Designing a nanobody against a DUF7793 domain-containing protein

The target is a DUF7793 domain-containing protein from Zunongwangia: MSIRDGILYITYKPIPELDLRAAKKIVAGRLIFQRHQSYPILCRIQHLKNISDQALDHFATKGSLMTSAVAILTNNDYDQSLALLFRDVHHPQVPVKLFKSELNALAFLQDYK

The starting nanobody, numbered sequentially along its chain, is: QVQLQESGGGSVQPGGSLTLSCAASGYILAYFREGWFRQAPGKENEGVAAIRKRSRKPTYADSVKGRFTISRDNAKDTVYLRMNSLKPEDTAIYYCASFWFYTKTKKMLLYWGQGTQVTVSS

Computed backbone of the complex, before any changes:
């Protein structure tokens, strides 16, 4: 995780199984890192293998805390399709858009700084 | 290798009903989730409904909640989308997708059906 130019950068590396316990730790760690500051988030996904529905719901609800918008950056059909399900059927509480280009993702996030 | 075969699309009037099915064939050893997606002309692809084999807890897009029902027959490896109270804005090509993770090989696989047209017009 890093913050550059008012944007929080997160990369999700391959995890064999991303359950609710893991999702809670990830969100809690992000909130501590942010120190009560809200940011737009650039979220790079690198092969989210097996993610549970409870984990997706947690990211959509508690994972929306201290965020103004989320850009999800993917480079393969598996991750893109999973991100569509997150956006469309797990109901994140902030604007979420999918991108293949980091430049386009950053342009979107500029409006939410 | 897994194959997905869709059926049940067609044309109906507003207020009508259709049931889509997506049958999976092939050797299955991994955890999986199934989803229905749709793409209307000139619009981006969107998620419609999803279900995991284990939990059987369905999720739905807001635009279809209360009208569509996703279900799964684990014995037949078939997922269904029952669509009631259809509206013209539901007109789209509907695709089923199956998400696989093979723990032994750590492979991630995504399988798509060919798509089935649903048309709702008066």
């Amino acid at each position: 995780m890093s913050i550059r130019d008012g944007i929080l950068y997160i990369t999700y590396k391959p995890i064999p199984e991303l359950d609710l316990r893991a999702a809670k730790k990830i969100v809690a760690g992000r909130l501590i890192f942010q120190r009560h500051q809200s940011y737009p988030i650039l979220c790079r996904i690198q092969h989210l293998k097996n993610i549970s529905d409870q984990a997706l719901d947690h990211f959509a609800t508690k994972g929306s805390l201290m965020t103004s918008a989320v850009a999800i950056l993917t480079n393969n059909d598996y991750d893109q399709s999973l991100a569509l399900l997150f956006r469309d059927v797990h109901h994140p509480q902030v604007p979420v858009k999918l991108f293949k280009s980091e430049l386009n993702a950053l342009a979107f996030l500029q409006d939410y700084k | 290798q897994v194959q997905l075969q869709e059926s049940g699309g067609g044309s109906v009037q507003p207020g009508g009903s259709l049931t889509l099915s997506c049958a999976a064939s092939g050797y299955i050893l991994a955890y999986f989730r199934e989803g229905w997606f749709r793409q209307a002309p000139g619009k981006e692809n969107e998620g419609v409904a999803a279900i995991r084999k284990r939990s059987r807890k369905p999720t739905y897009a807001d635009s279809v909640k209360g009208r569509f029902t996703i279900s799964r027959d684990n014995a037949k490896d078939t997922v269904y989308l029952r669509m009631n109270s259809l509206k013209p804005e539901d007109t789209a090509i509907y695709y089923c997708a199956s998400f696989w993770f093979y723990t032994k090989t750590k492979k991630m696989l995504l399988y798509w059906g060919q798509g089935t047209q649903v048309t709702v017009s008066s």

All structures and binding outcomes here are computed predictions, and none has been measured.

Problem, step 1. A50L enlarges the binder's Ala50, a CDR2 residue resting against the target's Leu85. Is the variant predicted to improve on the parent, meaning the best design so far?

Solution. No, it is a large step backward, with no reliable binding pose, and the edit is dropped. Leucine suits a hydrophobic neighbour chemically, but there is probably too little room for it.

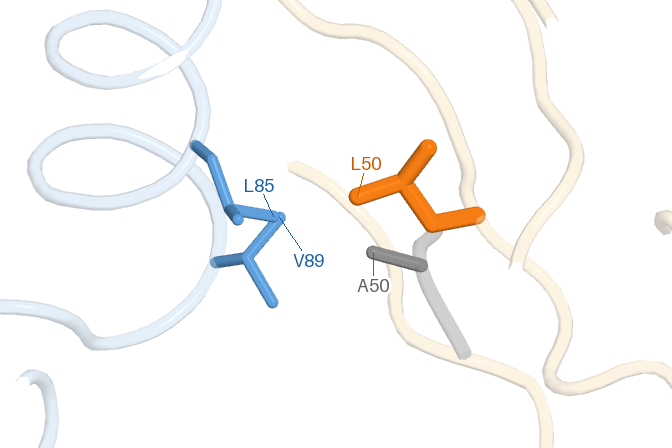
A50L near the target's Leu85 and Val89, with the old side chain gray, the new one orange and target residues blue. Throughout, dashed lines are the polar contacts of just the one model drawn; the text follows the consensus of the predictions, so the two can differ.

Problem, step 2. T59F/L109I changes CDR2's Thr59, which touches the target's Val89, and CDR3's Leu109, which grazes its Tyr78. Does the pair enhance predicted binding?

Solution. No, it reduces it sharply, leaving the placement uncertain, and the parent stays. A ring at binder position 59 may crowd the target, though either edit could be responsible.

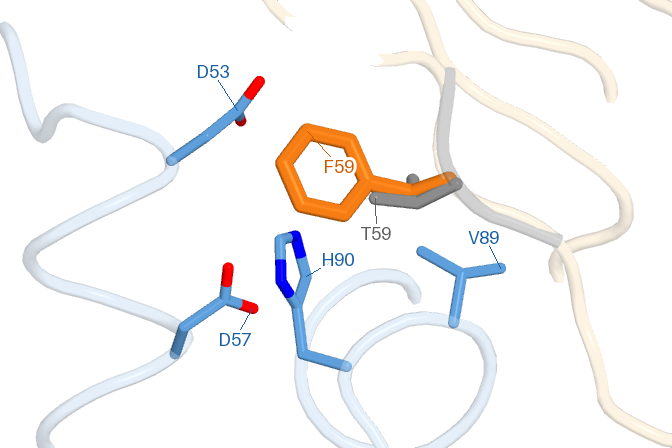
T59F overlaid on the parent's pose, near the target's Val89 and His90.

Problem, step 3. R52Y replaces a CDR2 arginine that hydrogen-bonds to the target's Asn50 and Ile51 backbone and lies against its Asp53. Does it leave predicted binding intact?

Solution. Yes, and it improves it, so this variant becomes the parent. The binder's Tyr52 gives up both hydrogen bonds and rests on the target's Ser52 and Asp53, while its Phe37 loses touch with the target's Ser81. A flat ring may fit where this target loop meets a helix better than a flexible, charged chain does.

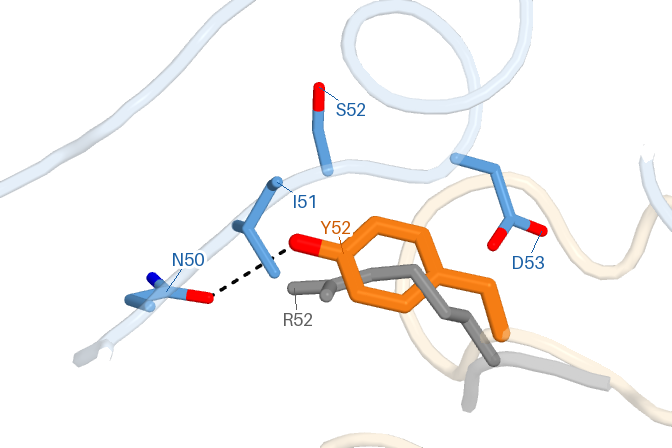
R52Y beside the target's Asn50, Ile51, Ser52 and Asp53.

Problem, step 4. F99W enlarges CDR3's Phe99, which nestles among Tyr78, Ser81, Leu82 and Leu85 on a target helix. Does the variant gain or lose predicted affinity?

Solution. It loses a great deal, finds no convincing pose and is discarded. Tryptophan is still aromatic, but its double ring probably outgrows the space.

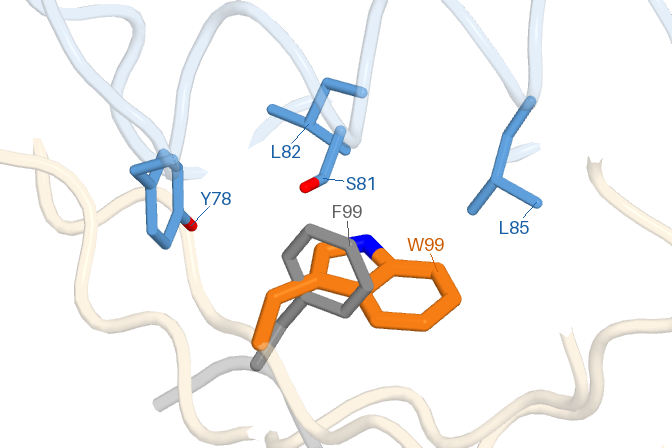
F99W overlaid on the parent's pose, with the target's Tyr78, Ser81, Leu82 and Leu85.

Problem, step 5. F99L puts a smaller hydrophobic side chain against the same stretch of target helix. Is it tolerated without loss of predicted affinity?

Solution. No, much affinity is lost, the complex cannot be modelled reliably, and the binder keeps Phe99. Leucine likely cannot reproduce the ring's broad, flat contact.

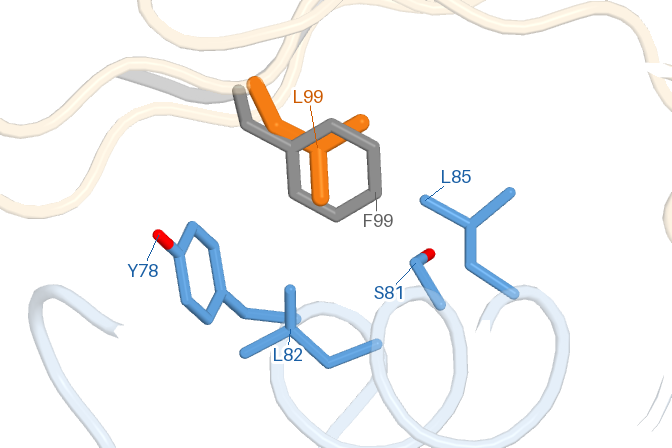
F99L facing the target's Tyr78, Ser81, Leu82 and Leu85.

Problem, step 6. T59F/M108L again replaces the threonine beside the target's Val89, along with CDR3's Met108, which lies on the target's His47, Lys49 and Tyr78. Is this a predicted improvement?

Solution. No, it is a large step backward without a dependable pose, and both edits are dropped. Two poor variants now share Phe59, which makes it suspect, although neither tests it alone.

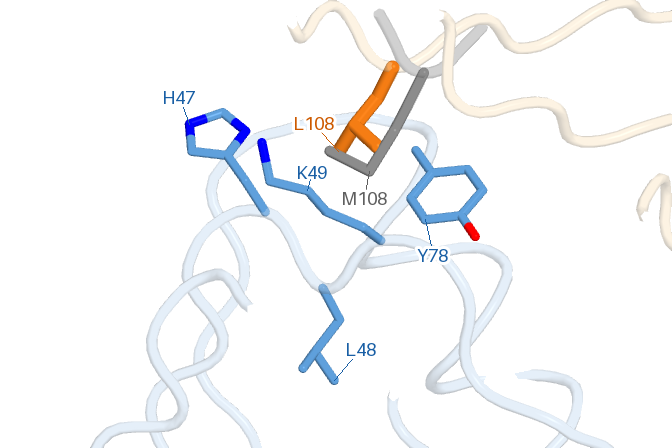
M108L near the target's His47, Lys49 and Tyr78.

Problem, step 7. T59L/L110F changes the binder's Thr59, against the target's Val89, and CDR3's Leu110, against its Asp77 and Tyr78. Does the pair enhance predicted binding?

Solution. No, binding is essentially unaltered, and the parent stays. Both new residues keep the old contacts, with Leu59 also reaching the target's His90 and Phe110 its Ser81. The binder's Phe37 regains that serine, but its Phe99 slips off the target's Ser81 and Leu82, and its Asp62 loses a hydrogen bond to the target's His91. Gains and losses seem to cancel.

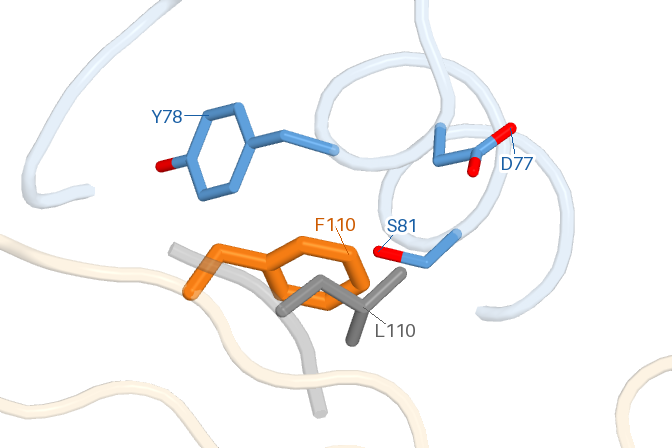
L110F against the target's Asp77, Tyr78 and Ser81.

Problem, step 8. R33F replaces CDR1's Arg33, which in the parent hydrogen-bonds to the target's Ile51 backbone and leans on its Leu82 and Leu85. Does this leave predicted binding intact?

Solution. No, it impairs binding and is not kept. The ring still meets both leucines but cannot make the hydrogen bond. That loss probably matters, since a new salt bridge from the binder's Lys57 to the target's Asp57 does not make up the difference.

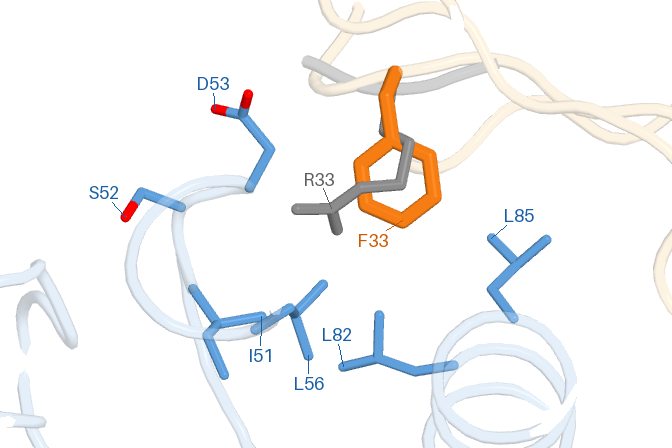
R33F among the target's Ile51, Leu82 and Leu85.

Problem, step 9. M108Q puts a polar side chain of similar length where the binder's methionine touches the target's His47, Lys49 and Tyr78. Does predicted affinity rise or fall?

Solution. Neither; it is about conserved, and the parent stays. Glutamine still lies on the target's Lys49 and Tyr78 and adds hydrogen bonds to its His47 and Leu48 backbone, while the binder's Phe99 loses the target's Leu82. The new bonds may merely replace ones made with water.

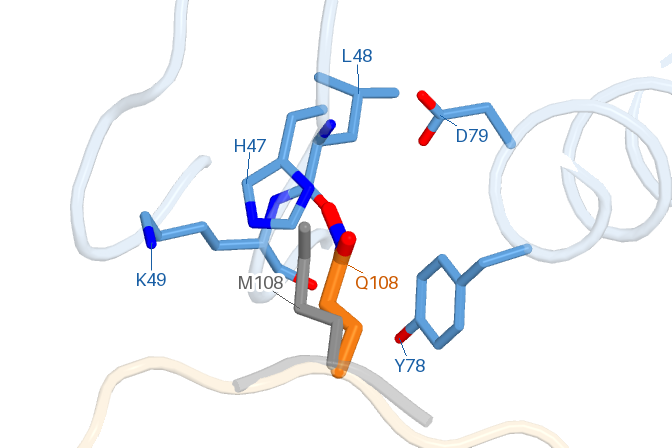
M108Q beside the target's His47, Leu48, Lys49 and Tyr78.

Problem, step 10. R33W sets a larger ring where the binder's arginine links the target's Ile51 backbone with its Leu82 and Leu85. Is it tolerated without loss of predicted affinity?

Solution. No, affinity falls steeply, no trustworthy pose emerges, and Arg33 stays. Tryptophan does worse than phenylalanine did, suggesting that bulk adds to the cost of removing arginine.

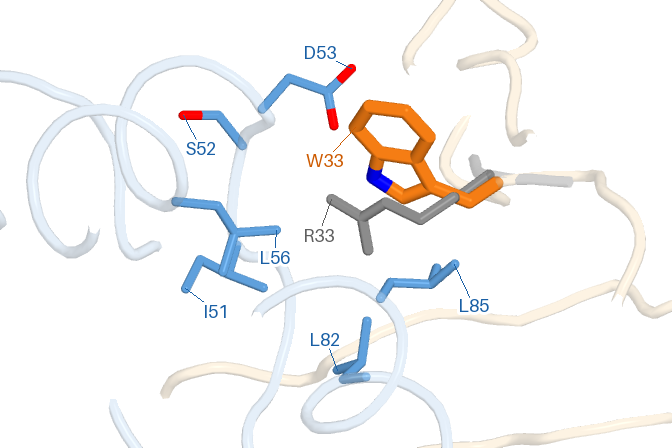
R33W overlaid on the parent's pose, near the target's Ile51, Leu82 and Leu85.

Problem, step 11. F99I offers isoleucine in place of the binder ring that contacts the target's Tyr78, Ser81, Leu82 and Leu85. Is it predicted to improve on the parent?

Solution. No, it is a large step backward, with the docking unresolved, and it is dropped. Three hydrophobic replacements have now fared badly, so shape appears to matter here as well as hydrophobicity.

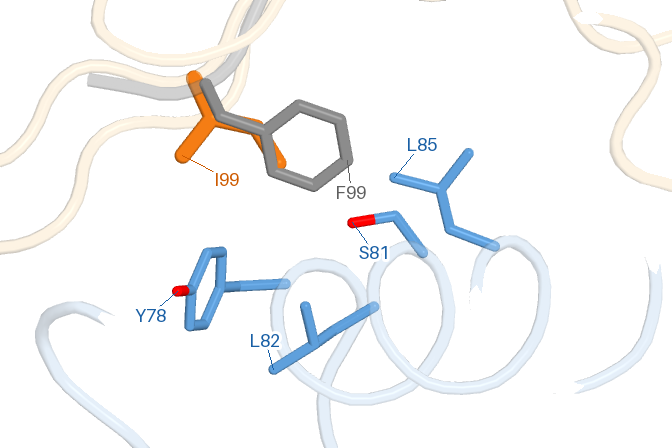
F99I facing the target's Tyr78, Ser81, Leu82 and Leu85.

Problem, step 12. A50D/F101N changes the binder's Ala50, against the target's Leu85, and CDR3's Phe101, which has no persistent target contact in this parent. Does the pair enhance predicted binding?

Solution. No, it reduces it greatly, gives no credible pose and is discarded. Burying a larger, charged group against leucine is the likelier cause, though F101N may contribute.

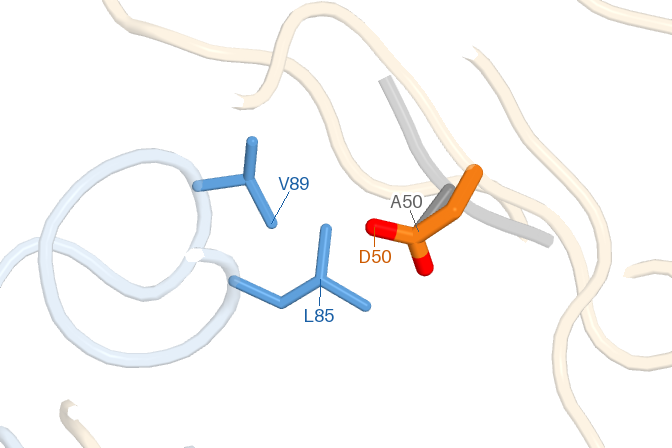
A50D overlaid on the parent's pose, near the target's Leu85 and Val89.

Problem, step 13. S55A/F101W changes CDR2's Ser55, which only brushes the target's Asp53, and the binder's largely unengaged Phe101. Does it leave predicted binding intact?

Solution. Yes, essentially untouched, and the parent stays. Neither new side chain holds a lasting contact with the target, which probably explains the small effect.

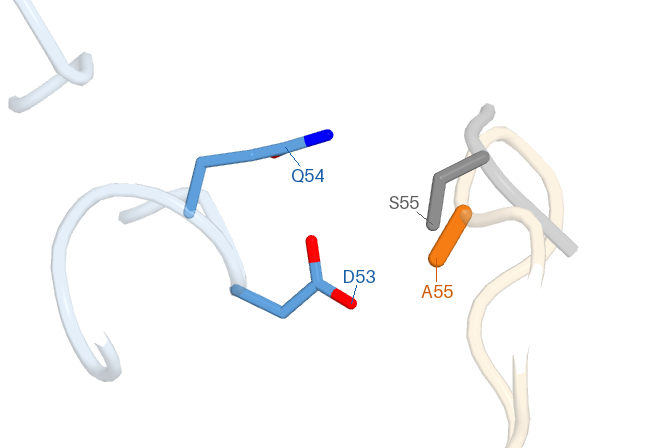
S55A near the target's Asp53 and Gln54.

Problem, step 14. T59I/L110S replaces the binder's Thr59, on the target's Val89, and its Leu110, on the target's Asp77 and Tyr78. Does the variant gain or lose predicted affinity?

Solution. It loses heavily, cannot be placed with confidence and is dropped. Step 7 tolerated hydrophobic residues at both positions, so serine may offer the target's Tyr78 too little surface, but T59I cannot be cleared.

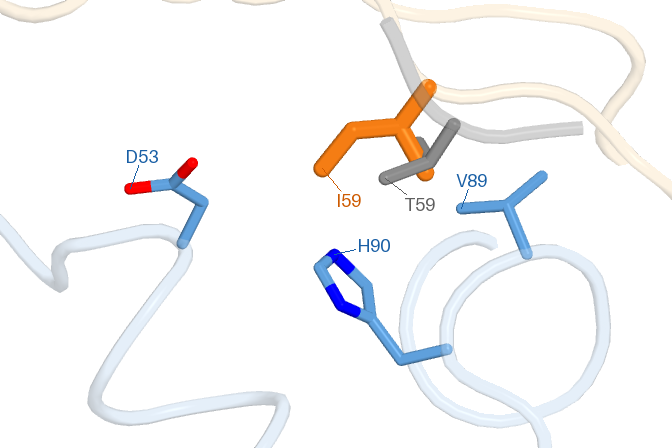
T59I near the target's Val89 and His90.

Problem, step 15. F99A/M108Y removes the binder's ring from the target's Tyr78, Ser81, Leu82 and Leu85, and adds one where methionine meets the target's His47, Lys49 and Tyr78. Is this tolerated without loss of predicted affinity?

Solution. No, the loss is large, the pose is undetermined, and the parent stays. Earlier results suggest that removing Phe99 could suffice, so little is learned about M108Y.

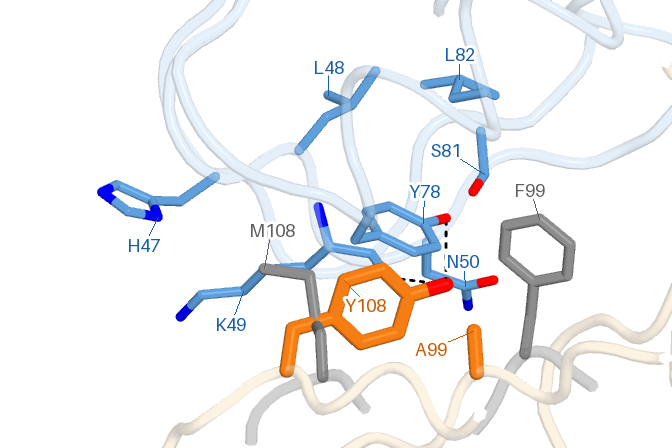
F99A/M108Y with the target's His47, Lys49, Tyr78, Ser81 and Leu82.

Problem, step 16. A50R puts a long, positive side chain where the binder's alanine meets the target's Leu85. Is it a predicted improvement?

Solution. No, it is a large step backward with no well-supported pose, and Ala50 stays. Hydrophobic, acidic and basic replacements have all appeared in poor variants, pointing to size as the shared problem.

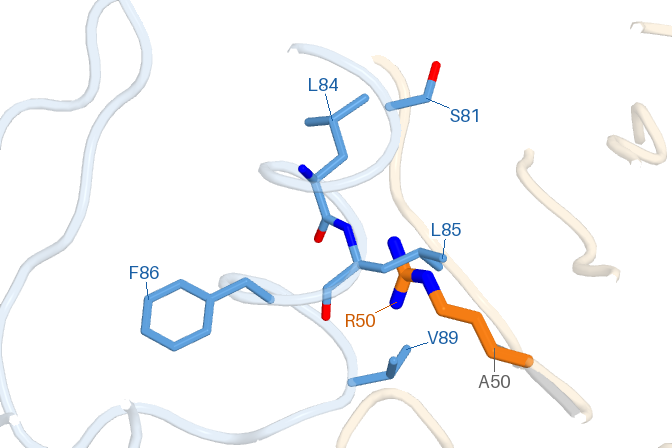
A50R overlaid on the parent's pose, near the target's Leu84, Leu85 and Val89.

Problem, step 17. R33E/K57R reverses the charge of the binder's Arg33, which touches the target's Ile51 backbone, Leu82 and Leu85, and changes CDR2's Lys57, which has no regular contact. Does the pair enhance predicted binding?

Solution. No, binding is about unaltered, and the parent stays. The binder's Glu33 keeps only the target's Leu85, but its Arg57 forms salt bridges with the target's Asp53 and Asp57, and its Tyr52 reaches the target's Leu56. These gains may offset the lost hydrogen bond.

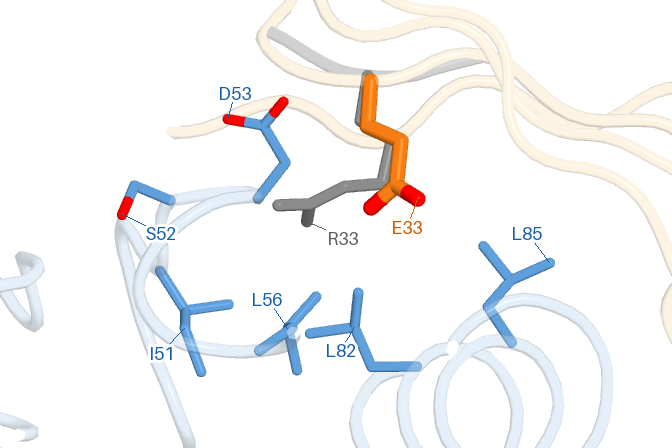
R33E near the target's Ile51, Asp53, Leu82 and Leu85.

Problem, step 18. Y52K/F99W replaces two binder rings: Tyr52, on the target's Ser52 and Asp53, and Phe99, on its Tyr78, Ser81, Leu82 and Leu85. Does this leave predicted binding intact?

Solution. No, it impairs binding and is not kept. The binder adopts a different pose, with Lys52 disengaged and Trp99 against the target's Leu85 and Val89. That fits tryptophan being too large for the original site, though the contacts do not explain why this pair fares less badly than F99W alone.

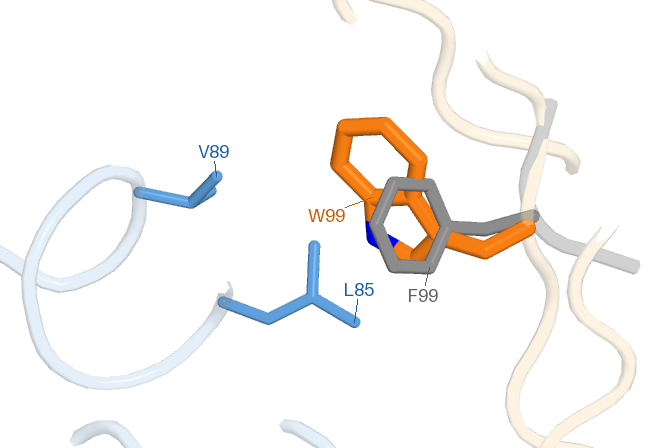
F99W with the target's Leu85 and Val89, the parent overlaid on the variant's pose.

Problem, step 19. K57R/M108G changes the binder's unengaged Lys57 and removes the side chain of its Met108, which lies on the target's His47, Lys49 and Tyr78. Does the variant gain or lose predicted affinity?

Solution. It gains affinity and becomes the parent. The binder's Arg57 again bridges the target's Asp53 and Asp57, now with Arg33 retained, while Gly108 only skims the target's Lys49 and Tyr78. The binder's Phe32, Phe37 and Trp112 pick up contacts with the target's Asn50, Ser81 and Asp77 respectively. Arginine's broad charged tip plausibly suits the paired aspartates, and glycine may let CDR3 settle, but neither edit was tested alone.

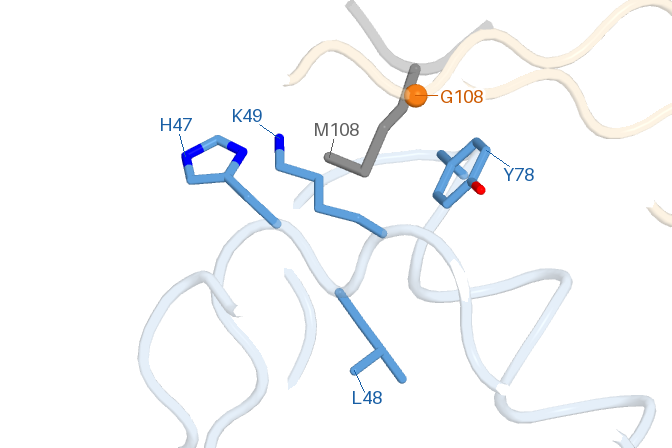
M108G beside the target's His47, Lys49 and Tyr78.

The best design carries R52Y/K57R/M108G and is predicted to bind far better than the start, with moderate confidence in its interface: QVQLQESGGGSVQPGGSLTLSCAASGYILAYFREGWFRQAPGKENEGVAAIYKRSRRPTYADSVKGRFTISRDNAKDTVYLRMNSLKPEDTAIYYCASFWFYTKTKKGLLYWGQGTQVTVSS

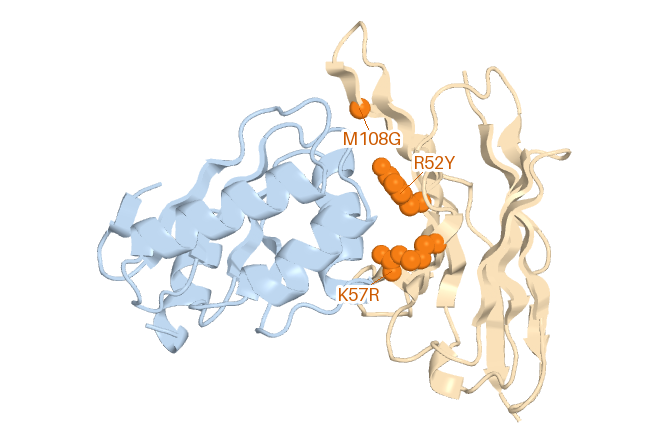
The final complex, with the target pale blue, the binder pale orange and side chains that differ from the start as orange spheres.

The predictions favor a close fit along the target helix bearing Tyr78, Leu82 and Leu85. On the binder, that means phenylalanine at 99, tiny alanine at 50 and probably a sizeable hydrophobic residue at 110. The framework's Phe37 also covers this helix, and its Gly47, Tyr60 and Asp62 hydrogen-bond to the target's Asp88 and His91, though none of these was edited.

Around the target's Ile51 to Asp57, the predictions favor binder Tyr52 for packing, Arg33 for a backbone hydrogen bond and probably Arg57 for the two aspartates. Binder position 108 is more permissive, accepting glutamine and, alongside Arg57, glycine. The changes to avoid are replacing Phe99, enlarging Ala50, putting rings at 33 and, less certainly, putting phenylalanine at 59 or serine at 110.